The target was a DUF3168 domain-containing protein from Escherichia coli.

Target sequence: MVSDTASDVLDGQAESRITVQIDVWATVPDDADNIREQALDAVRKLAPSVISKTQGYDPDSRLSRATLEFQVIA

Starting nanobody, numbered sequentially along the chain: DVQLVESGGGLVQPGGSLRLSCAASGRTLSIALTGWFRQAPGKAREFVVAIDFLGKTNDAVSLEGRFTISRDNAKNTVYLQINSLRPEDTAVYYCASSRRGVVGGIFRERFFDYWGQGTLVTVSS

This is the structural model for those sequences.
Amino acid sequence: MVSDTASDVLDGQAESRITVQIDVWATVPDDADNIREQALDAVRKLAPSVISKTQGYDPDSRLSRATLEFQVIA
Amino acid sequence: DVQLVESGGGLVQPGGSLRLSCAASGRTLSIALTGWFRQAPGKAREFVVAIDFLGKTNDAVSLEGRFTISRDNAKNTVYLQINSLRPEDTAVYYCASSRRGVVGGIFRERFFDYWGQGTLVTVSS
């Protein structure tokens, strides 16, 4: 309840880095990759950092996955 | 802790309209997959509509476009607009959201990690 919280509020300097993980699912890999790039373009205004891209395939659902992971200051 | 709180349910007449709200805390909906499900008495819970990180929506085809989702990022709230209400729309409506972002328009119930308690919509015949 006390001093640490009040100090942080008054100072206004506290920032958090959050990790955002986005999965794109599509029936073919090229579609998943394309949509992931659209997602990356959409988040550029958030000044993302530590950008990571991976690919995969889920045999149970027979869907391709493209994953985008990045950090933003919240 | 993530909480999703639905509101706006009630009794409406056939042909009417209703807007449900889902306010979230502990989770930013603008970077999540968020959607609505419903469960009628004696039936399995079914998908209604969802909105993804990019703002793309996907609704159940059987609902004939009568259900529209929207998101207000400033209020961290999603809405469900239900038009042309029918008695078969009587159900408990649940808001649900994902821990990870999901895009691409393929939405499975297993993608939703957080669930609200539901709000009852009754359409009198």

Every structure and outcome here came from computational prediction, and none was measured at the bench.

## Mutant 1: position 101

The first mutant had isoleucine in place of Gly101, in the binder's CDR3 loop. The glycine made backbone-to-backbone hydrogen bonds with target Gln21 and Asp23, both on a strand.

It scored below its parent, the starting design, which was kept. No reliable binding mode emerged. Strand-like pairing needs a close approach, and a branched side chain may have prevented it.

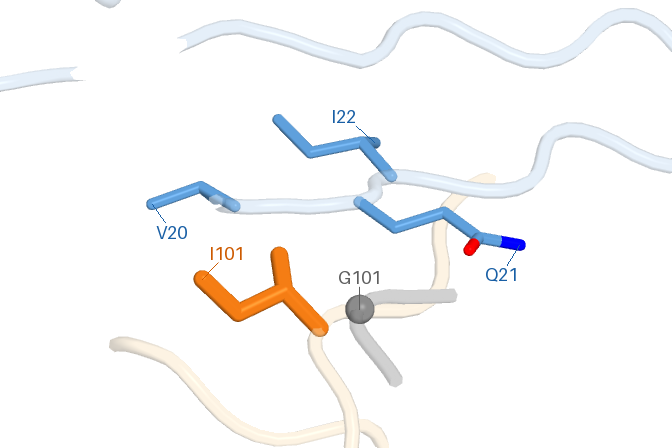
Isoleucine in place of Gly101 near target Val20, Gln21 and Ile22, with the old residue gray, the new orange and the target's blue. Only one of the repeated predictions is pictured each time, with dashes for its possible hydrogen bonds; the description keeps to bonds found in a majority of the models.

## Mutant 2: positions 102 and 106

Next came serine in place of Val102 and leucine in place of Ile106, both in CDR3. The valine only grazed target Asp23 and Trp25, while the isoleucine rested against target Trp25 and Leu63.

Predicted affinity fell, and the parent stayed. The binder's placement became uncertain. Both replacements removed β-branching, which favors an extended backbone, so either could have loosened the loop.

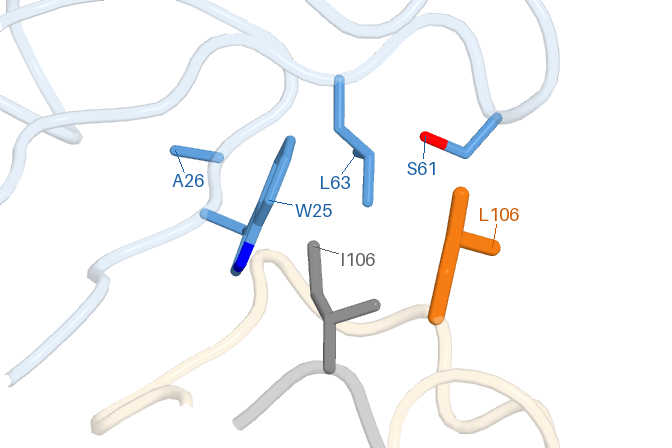
Leucine in place of Ile106, with target Trp25 and Leu63.

## Mutant 3: positions 104 and 111

This mutant put glutamate in place of Gly104 and tyrosine in place of Phe111. The glycine brushed target Trp25 and Ile35, and the phenylalanine, farther along CDR3, lay against that same tryptophan.

The pair was predicted to weaken binding and was dropped. With no dependable complex to inspect, the cause remained open, though a charge beside hydrophobic residues could have been costly.

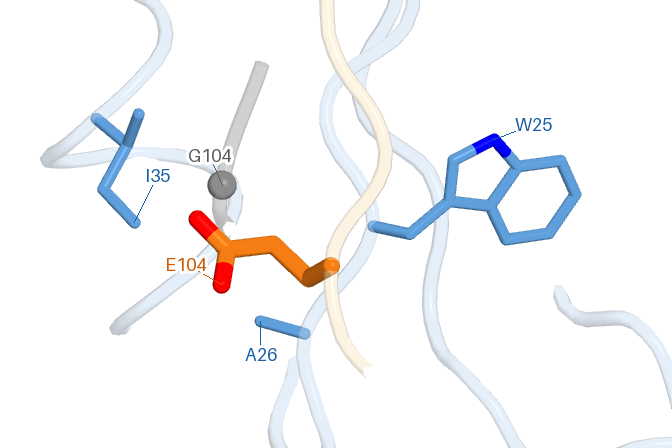
Glutamate in place of Gly104, overlaid on the parent's pose near target Trp25 and Ile35.

## Mutant 4: positions 101 and 106

Valine in place of Gly101 was paired with alanine in place of Ile106. The glycine bonded to the target backbone at Gln21 and Asp23, and the isoleucine covered target Trp25 and Leu63.

By the score this was inferior to the parent, which stood. The docking was unresolved. Valine may have crowded the strand, while alanine offered less hydrophobic surface to bury.

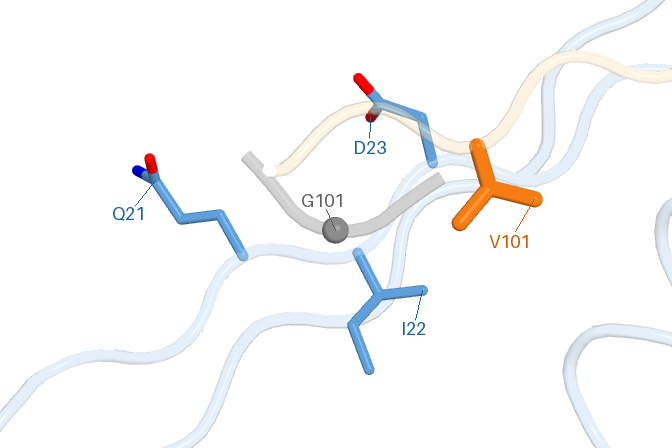
Valine in place of Gly101, overlaid on the parent's pose beside target Gln21, Ile22 and Asp23.

## Mutant 5: positions 53, 100 and 111

Three replacements came together: leucine in place of Phe53, valine in place of Arg100 and leucine in place of Phe111. Binder Phe53, in CDR2, touched target Ile22 and Val43. The arginine lay against target Gln21 and Asp23, hydrogen-bonding to the first and forming a salt bridge with the second. Binder Phe111 leaned on target Trp25.

Predicted affinity rose, and this mutant became the parent. The binder shifted, with Leu53 meeting target Ile22 and Ala39, Val100 resting on target Gln21, and Leu111 making no lasting contact. Binder Ile31 reached target Val20, and binder Leu54 reached target Gln38. Binder Val103 left target Ile22 but gained a backbone hydrogen bond with target Trp25, while the salt bridge from binder Arg110 to target Asp58 disappeared. Longer backbone pairing and new packing plausibly outweighed the lost charge pairs, though no single replacement could be credited.

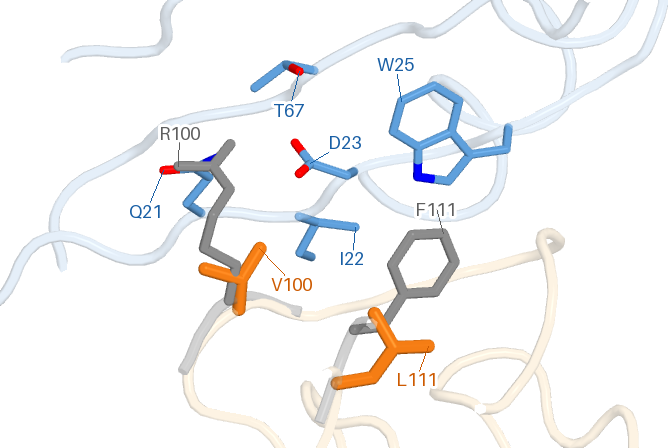
Valine in place of Arg100 and leucine in place of Phe111, with target Gln21, Asp23 and Trp25.

## Mutant 6: positions 100, 103 and 105

The new parent received arginine in place of Val100, isoleucine in place of Val103 and leucine in place of Gly105. Binder Val100 touched target Gln21. Binder Val103 paired with the target backbone at Asp23 and Trp25 and nestled against target Val24 and Ile35. The glycine skimmed target Trp25 and Leu63.

The combination scored below the parent and was set aside. Arginine regained its hydrogen bond and salt bridge, isoleucine kept the valine's contacts, and leucine only brushed target Trp25. Binder Ile106 also gained packing against target Trp25 and Leu63. These contacts did not explain the decline.

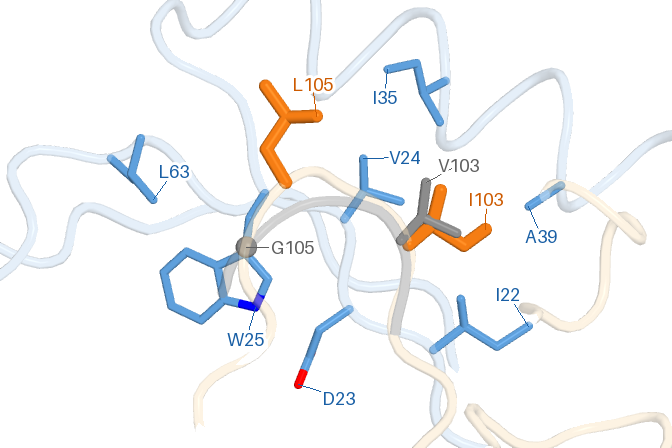
Isoleucine in place of Val103 and leucine in place of Gly105, with target Val24, Trp25, Ile35 and Leu63.

## Mutant 7: positions 101 and 102

Tryptophan in place of Gly101 came with isoleucine in place of Val102. The glycine paired with target Gln21 and Asp23, and the valine lightly touched target Asp23 and Trp25.

Predicted affinity fell sharply, leaving the parent in place. No convincing complex formed. A bulky indole within the paired segment was the likelier cause, although it was not tested alone.

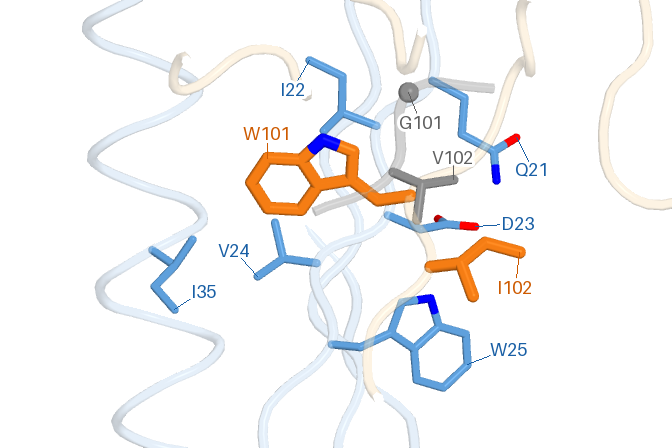
Tryptophan in place of Gly101 and isoleucine in place of Val102, overlaid on the parent's pose along target Gln21 to Trp25.

## Mutant 8: positions 101 and 105

Here the binder carried valine in place of Gly101 and leucine in place of Gly105. The first glycine hydrogen-bonded to target Gln21 and Asp23, and the second scarcely reached target Trp25 and Leu63.

This scored far below the parent and was discarded. Its position on the target was ill defined. Glycine permits tight approaches and unusual backbone angles, and the loop may have needed these at either site.

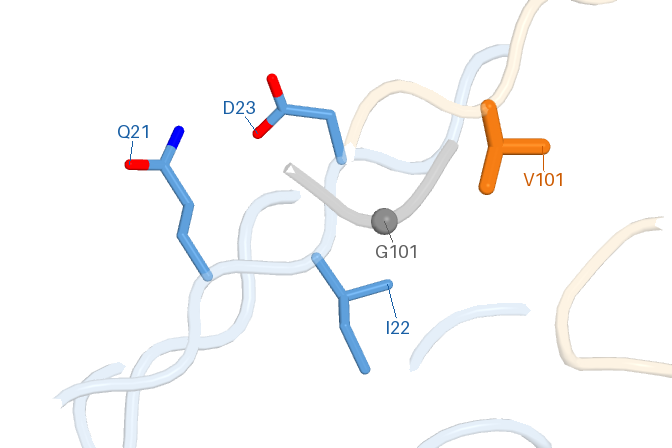
Valine in place of Gly101, superimposed on the parent's pose near target Gln21, Ile22 and Asp23.

## Mutant 9: positions 54, 104 and 105

The replacements were tyrosine in place of Leu54, valine in place of Gly104 and tyrosine in place of Gly105. The CDR2 leucine sat against Gln38 and Ala39 on the target's helix. Both glycines grazed target Trp25, the second also grazing Leu63.

Together they were predicted to weaken binding greatly, so the parent remained. No trustworthy arrangement was found. All three added bulk, which might have crowded the helix or distorted CDR3.

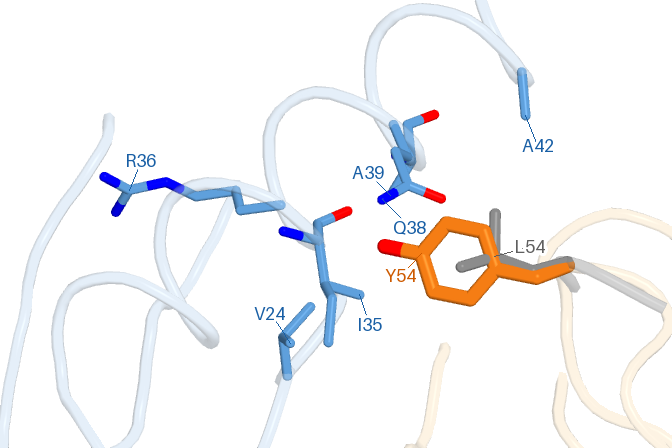
Tyrosine in place of Leu54, overlaid on the parent's pose near target Ile35, Gln38 and Ala39.

## Mutant 10: positions 53 and 102

This mutant had tyrosine in place of Leu53 and histidine in place of Val102. The leucine spanned the target's strand and helix at Ile22 and Ala39, whereas the valine hardly met target Asp23 and Trp25.

It was far inferior by the score and went no further. The binder could not be placed reliably. Burying a hydroxyl in a nonpolar patch may have been unfavorable, but the histidine could also have contributed.

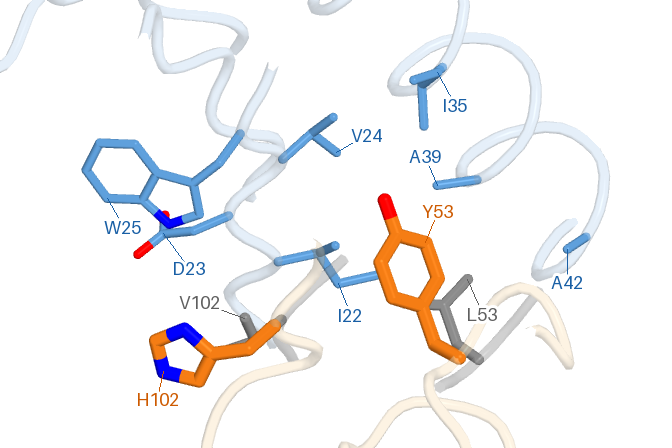
Tyrosine in place of Leu53 and histidine in place of Val102, overlaid on the parent's pose near target Ile22, Trp25 and Ala39.

## Mutant 11: position 102

Proline in place of Val102 was the only replacement. The valine made glancing contact with target Asp23 and Trp25.

Predicted affinity fell steeply, and the parent was retained. No clear interface remained. Proline restricts the backbone and lacks an amide hydrogen, so it probably disrupted the extended shape that let both neighbors pair with the target.

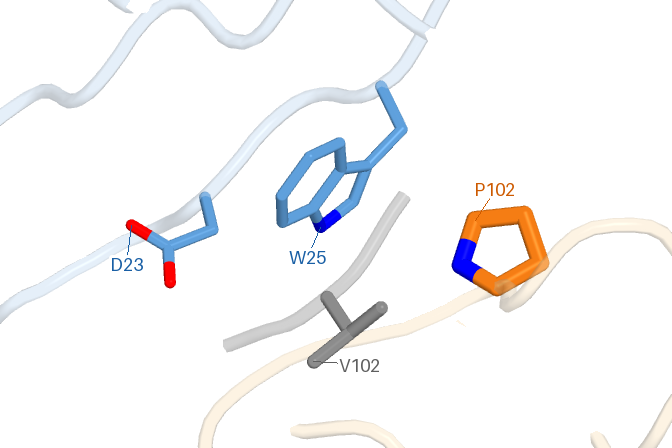
Proline in place of Val102, overlaid on the parent's pose beside target Asp23 and Trp25.

## Mutant 12: positions 100 and 101

Arginine in place of Val100 accompanied valine in place of Gly101. The outgoing valine rested on target Gln21, and the glycine bonded to target Gln21 and Asp23.

The mutant scored far below the parent and was not kept. Its binding mode was uncertain. Arginine had fitted into defined interfaces before, so suspicion fell mainly on the loss of glycine.

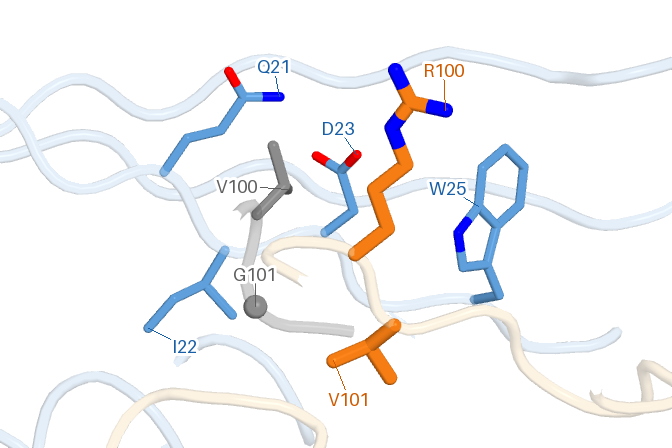
Arginine in place of Val100 and valine in place of Gly101, overlaid on the parent's pose near target Gln21 and Asp23.

## Mutant 13: position 101

Arginine in place of Gly101 was tried alone, at the residue whose backbone paired with target Gln21 and Asp23.

This was predicted to weaken binding severely, and the parent stood. Again no dependable complex appeared. Aliphatic, aromatic and charged residues had now all fared poorly here, suggesting little tolerance for a side chain of any chemistry.

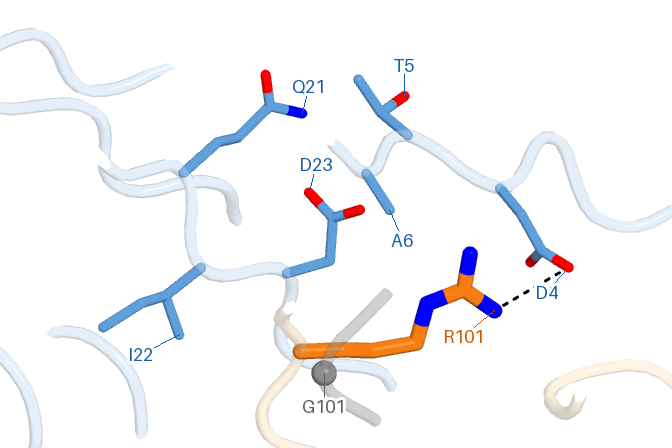
Arginine in place of Gly101, with target Asp4, Gln21, Ile22 and Asp23.

## Mutant 14: positions 100, 105 and 111

This mutant combined arginine in place of Val100, leucine in place of Gly105 and phenylalanine in place of Leu111. The valine touched target Gln21, the glycine brushed target Trp25 and Leu63, and binder Leu111 had no consistent partner.

Predicted affinity fell a long way, so the parent was unchanged. The docking was unresolved. Two replacements merely restored starting residues, which pointed toward binder Leu105, although the restorations might have suited the shifted binder poorly.

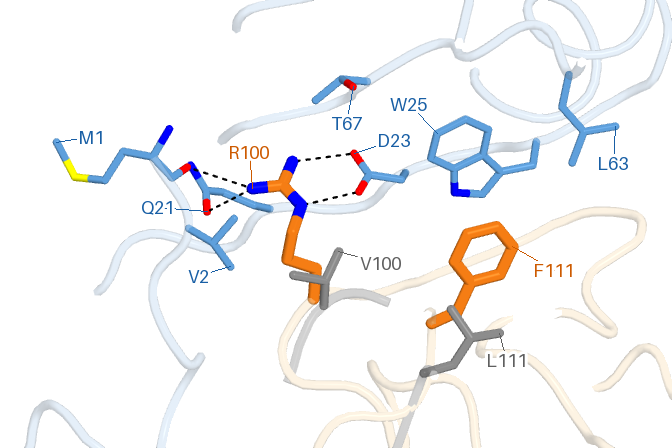
Arginine in place of Val100 and phenylalanine in place of Leu111, with target Gln21, Asp23 and Trp25.

## Mutant 15: positions 101 and 103

Valine in place of Gly101 was joined by leucine in place of Val103. Between them, the old residues paired with target Gln21, Asp23 and Trp25, and the valine also contacted target Val24 and Ile35.

By the score it was far inferior to the parent, which was kept. It yielded no credible placement. Losing the glycine could have sufficed, leaving leucine's own effect unknown.

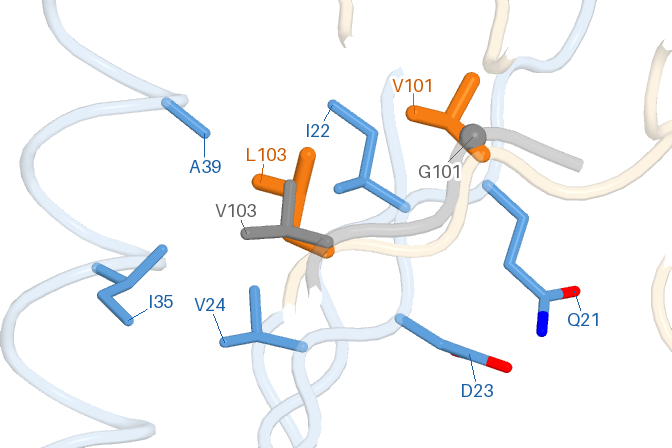
Valine in place of Gly101 and leucine in place of Val103, with target Gln21, Asp23, Val24 and Ile35.

## Mutant 16: position 103

Isoleucine in place of Val103 was now tested alone. The valine bonded to the target backbone at Asp23 and Trp25, with its side chain against target Val24 and Ile35.

The replacement was predicted to strengthen binding, making this the parent. Isoleucine kept the same hydrogen bonds and packing partners. Its extra carbon probably filled the space between strand and helix more fully while preserving β-branching.

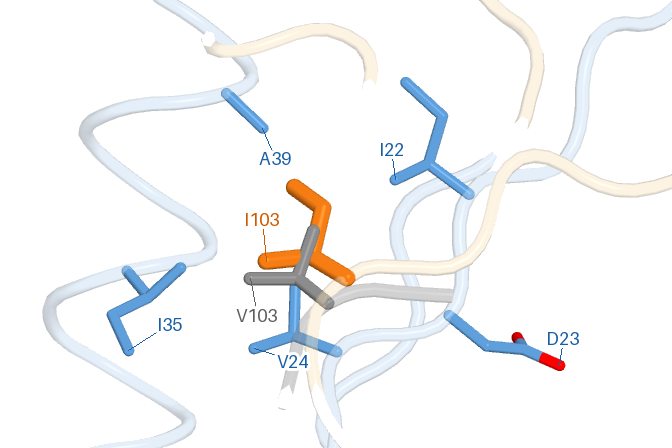
Isoleucine in place of Val103, with target Asp23, Val24 and Ile35.

## Mutant 17: positions 100 and 107

Arginine in place of Val100 came with leucine in place of Phe107. In this parent the valine lay against target Gln21 and Asp23, while the CDR3 phenylalanine had no persistent target contact.

The mutant scored above the parent and was carried forward. Arginine packed against and hydrogen-bonded to target Gln21 and formed a salt bridge with target Asp23. Leucine, like the phenylalanine, found no steady partner. The polar contacts were a plausible source of the gain, but an indirect effect of leucine could not be excluded.

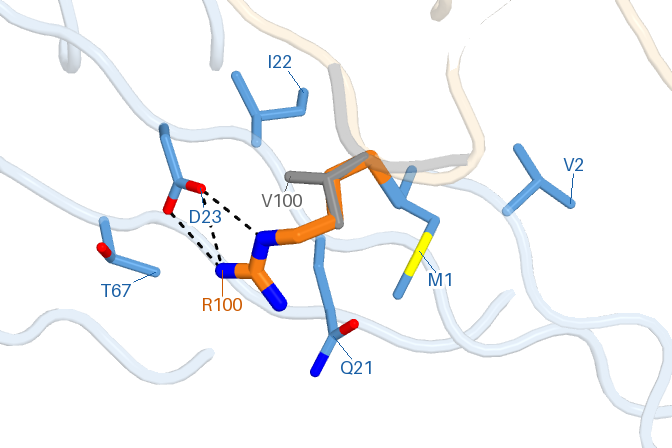
Arginine in place of Val100, with target Gln21, Asp23 and Thr67.

## What the predictions favored

Mutant 17 was the best overall, scoring far above the start with a confidently predicted interface. It differed from the starting nanobody by Leu53, Ile103, Leu107 and Leu111.

Final sequence: DVQLVESGGGLVQPGGSLRLSCAASGRTLSIALTGWFRQAPGKAREFVVAIDLLGKTNDAVSLEGRFTISRDNAKNTVYLQINSLRPEDTAVYYCASSRRGVIGGILRERLFDYWGQGTLVTVSS

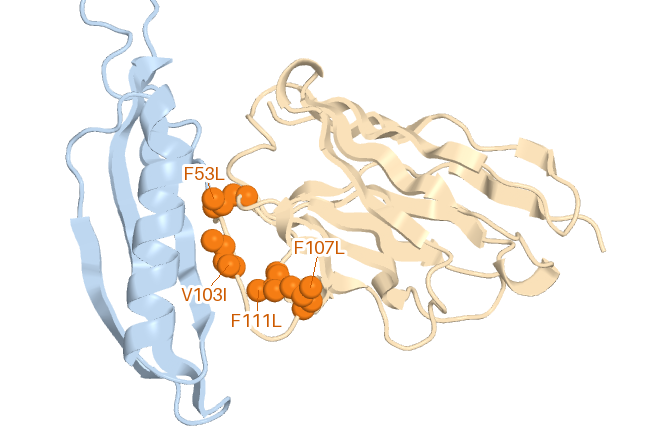
The final complex, with the target pale blue, the binder pale orange and side chains differing from the start as orange spheres.

The predictions favored a CDR3 running along the target's strand, with binder Gly101 and Ile103 pairing with the backbone of target Gln21, Asp23 and Trp25. Binder position 103 preferred isoleucine to valine against target Val24 and Ile35. Arginine at 100 complemented target Gln21 and Asp23, though valine was also accommodated.

Aliphatic binder residues surrounded this core: Ile31 on target Val2 and Val20, Leu53 on target Ile22 and Ala39, and Leu54 on target Gln38. Binder Arg99 added a backbone hydrogen bond to target Met1.

The clearest things to avoid in the binder were replacing Gly101 and putting proline at 102. Tyrosine at 53 or 54 and larger residues at 104 or 105 also accompanied lower predicted affinity, though only in combinations. On that weaker evidence, the predictions favored keeping leucines against the target's helix and glycines just beyond the paired segment.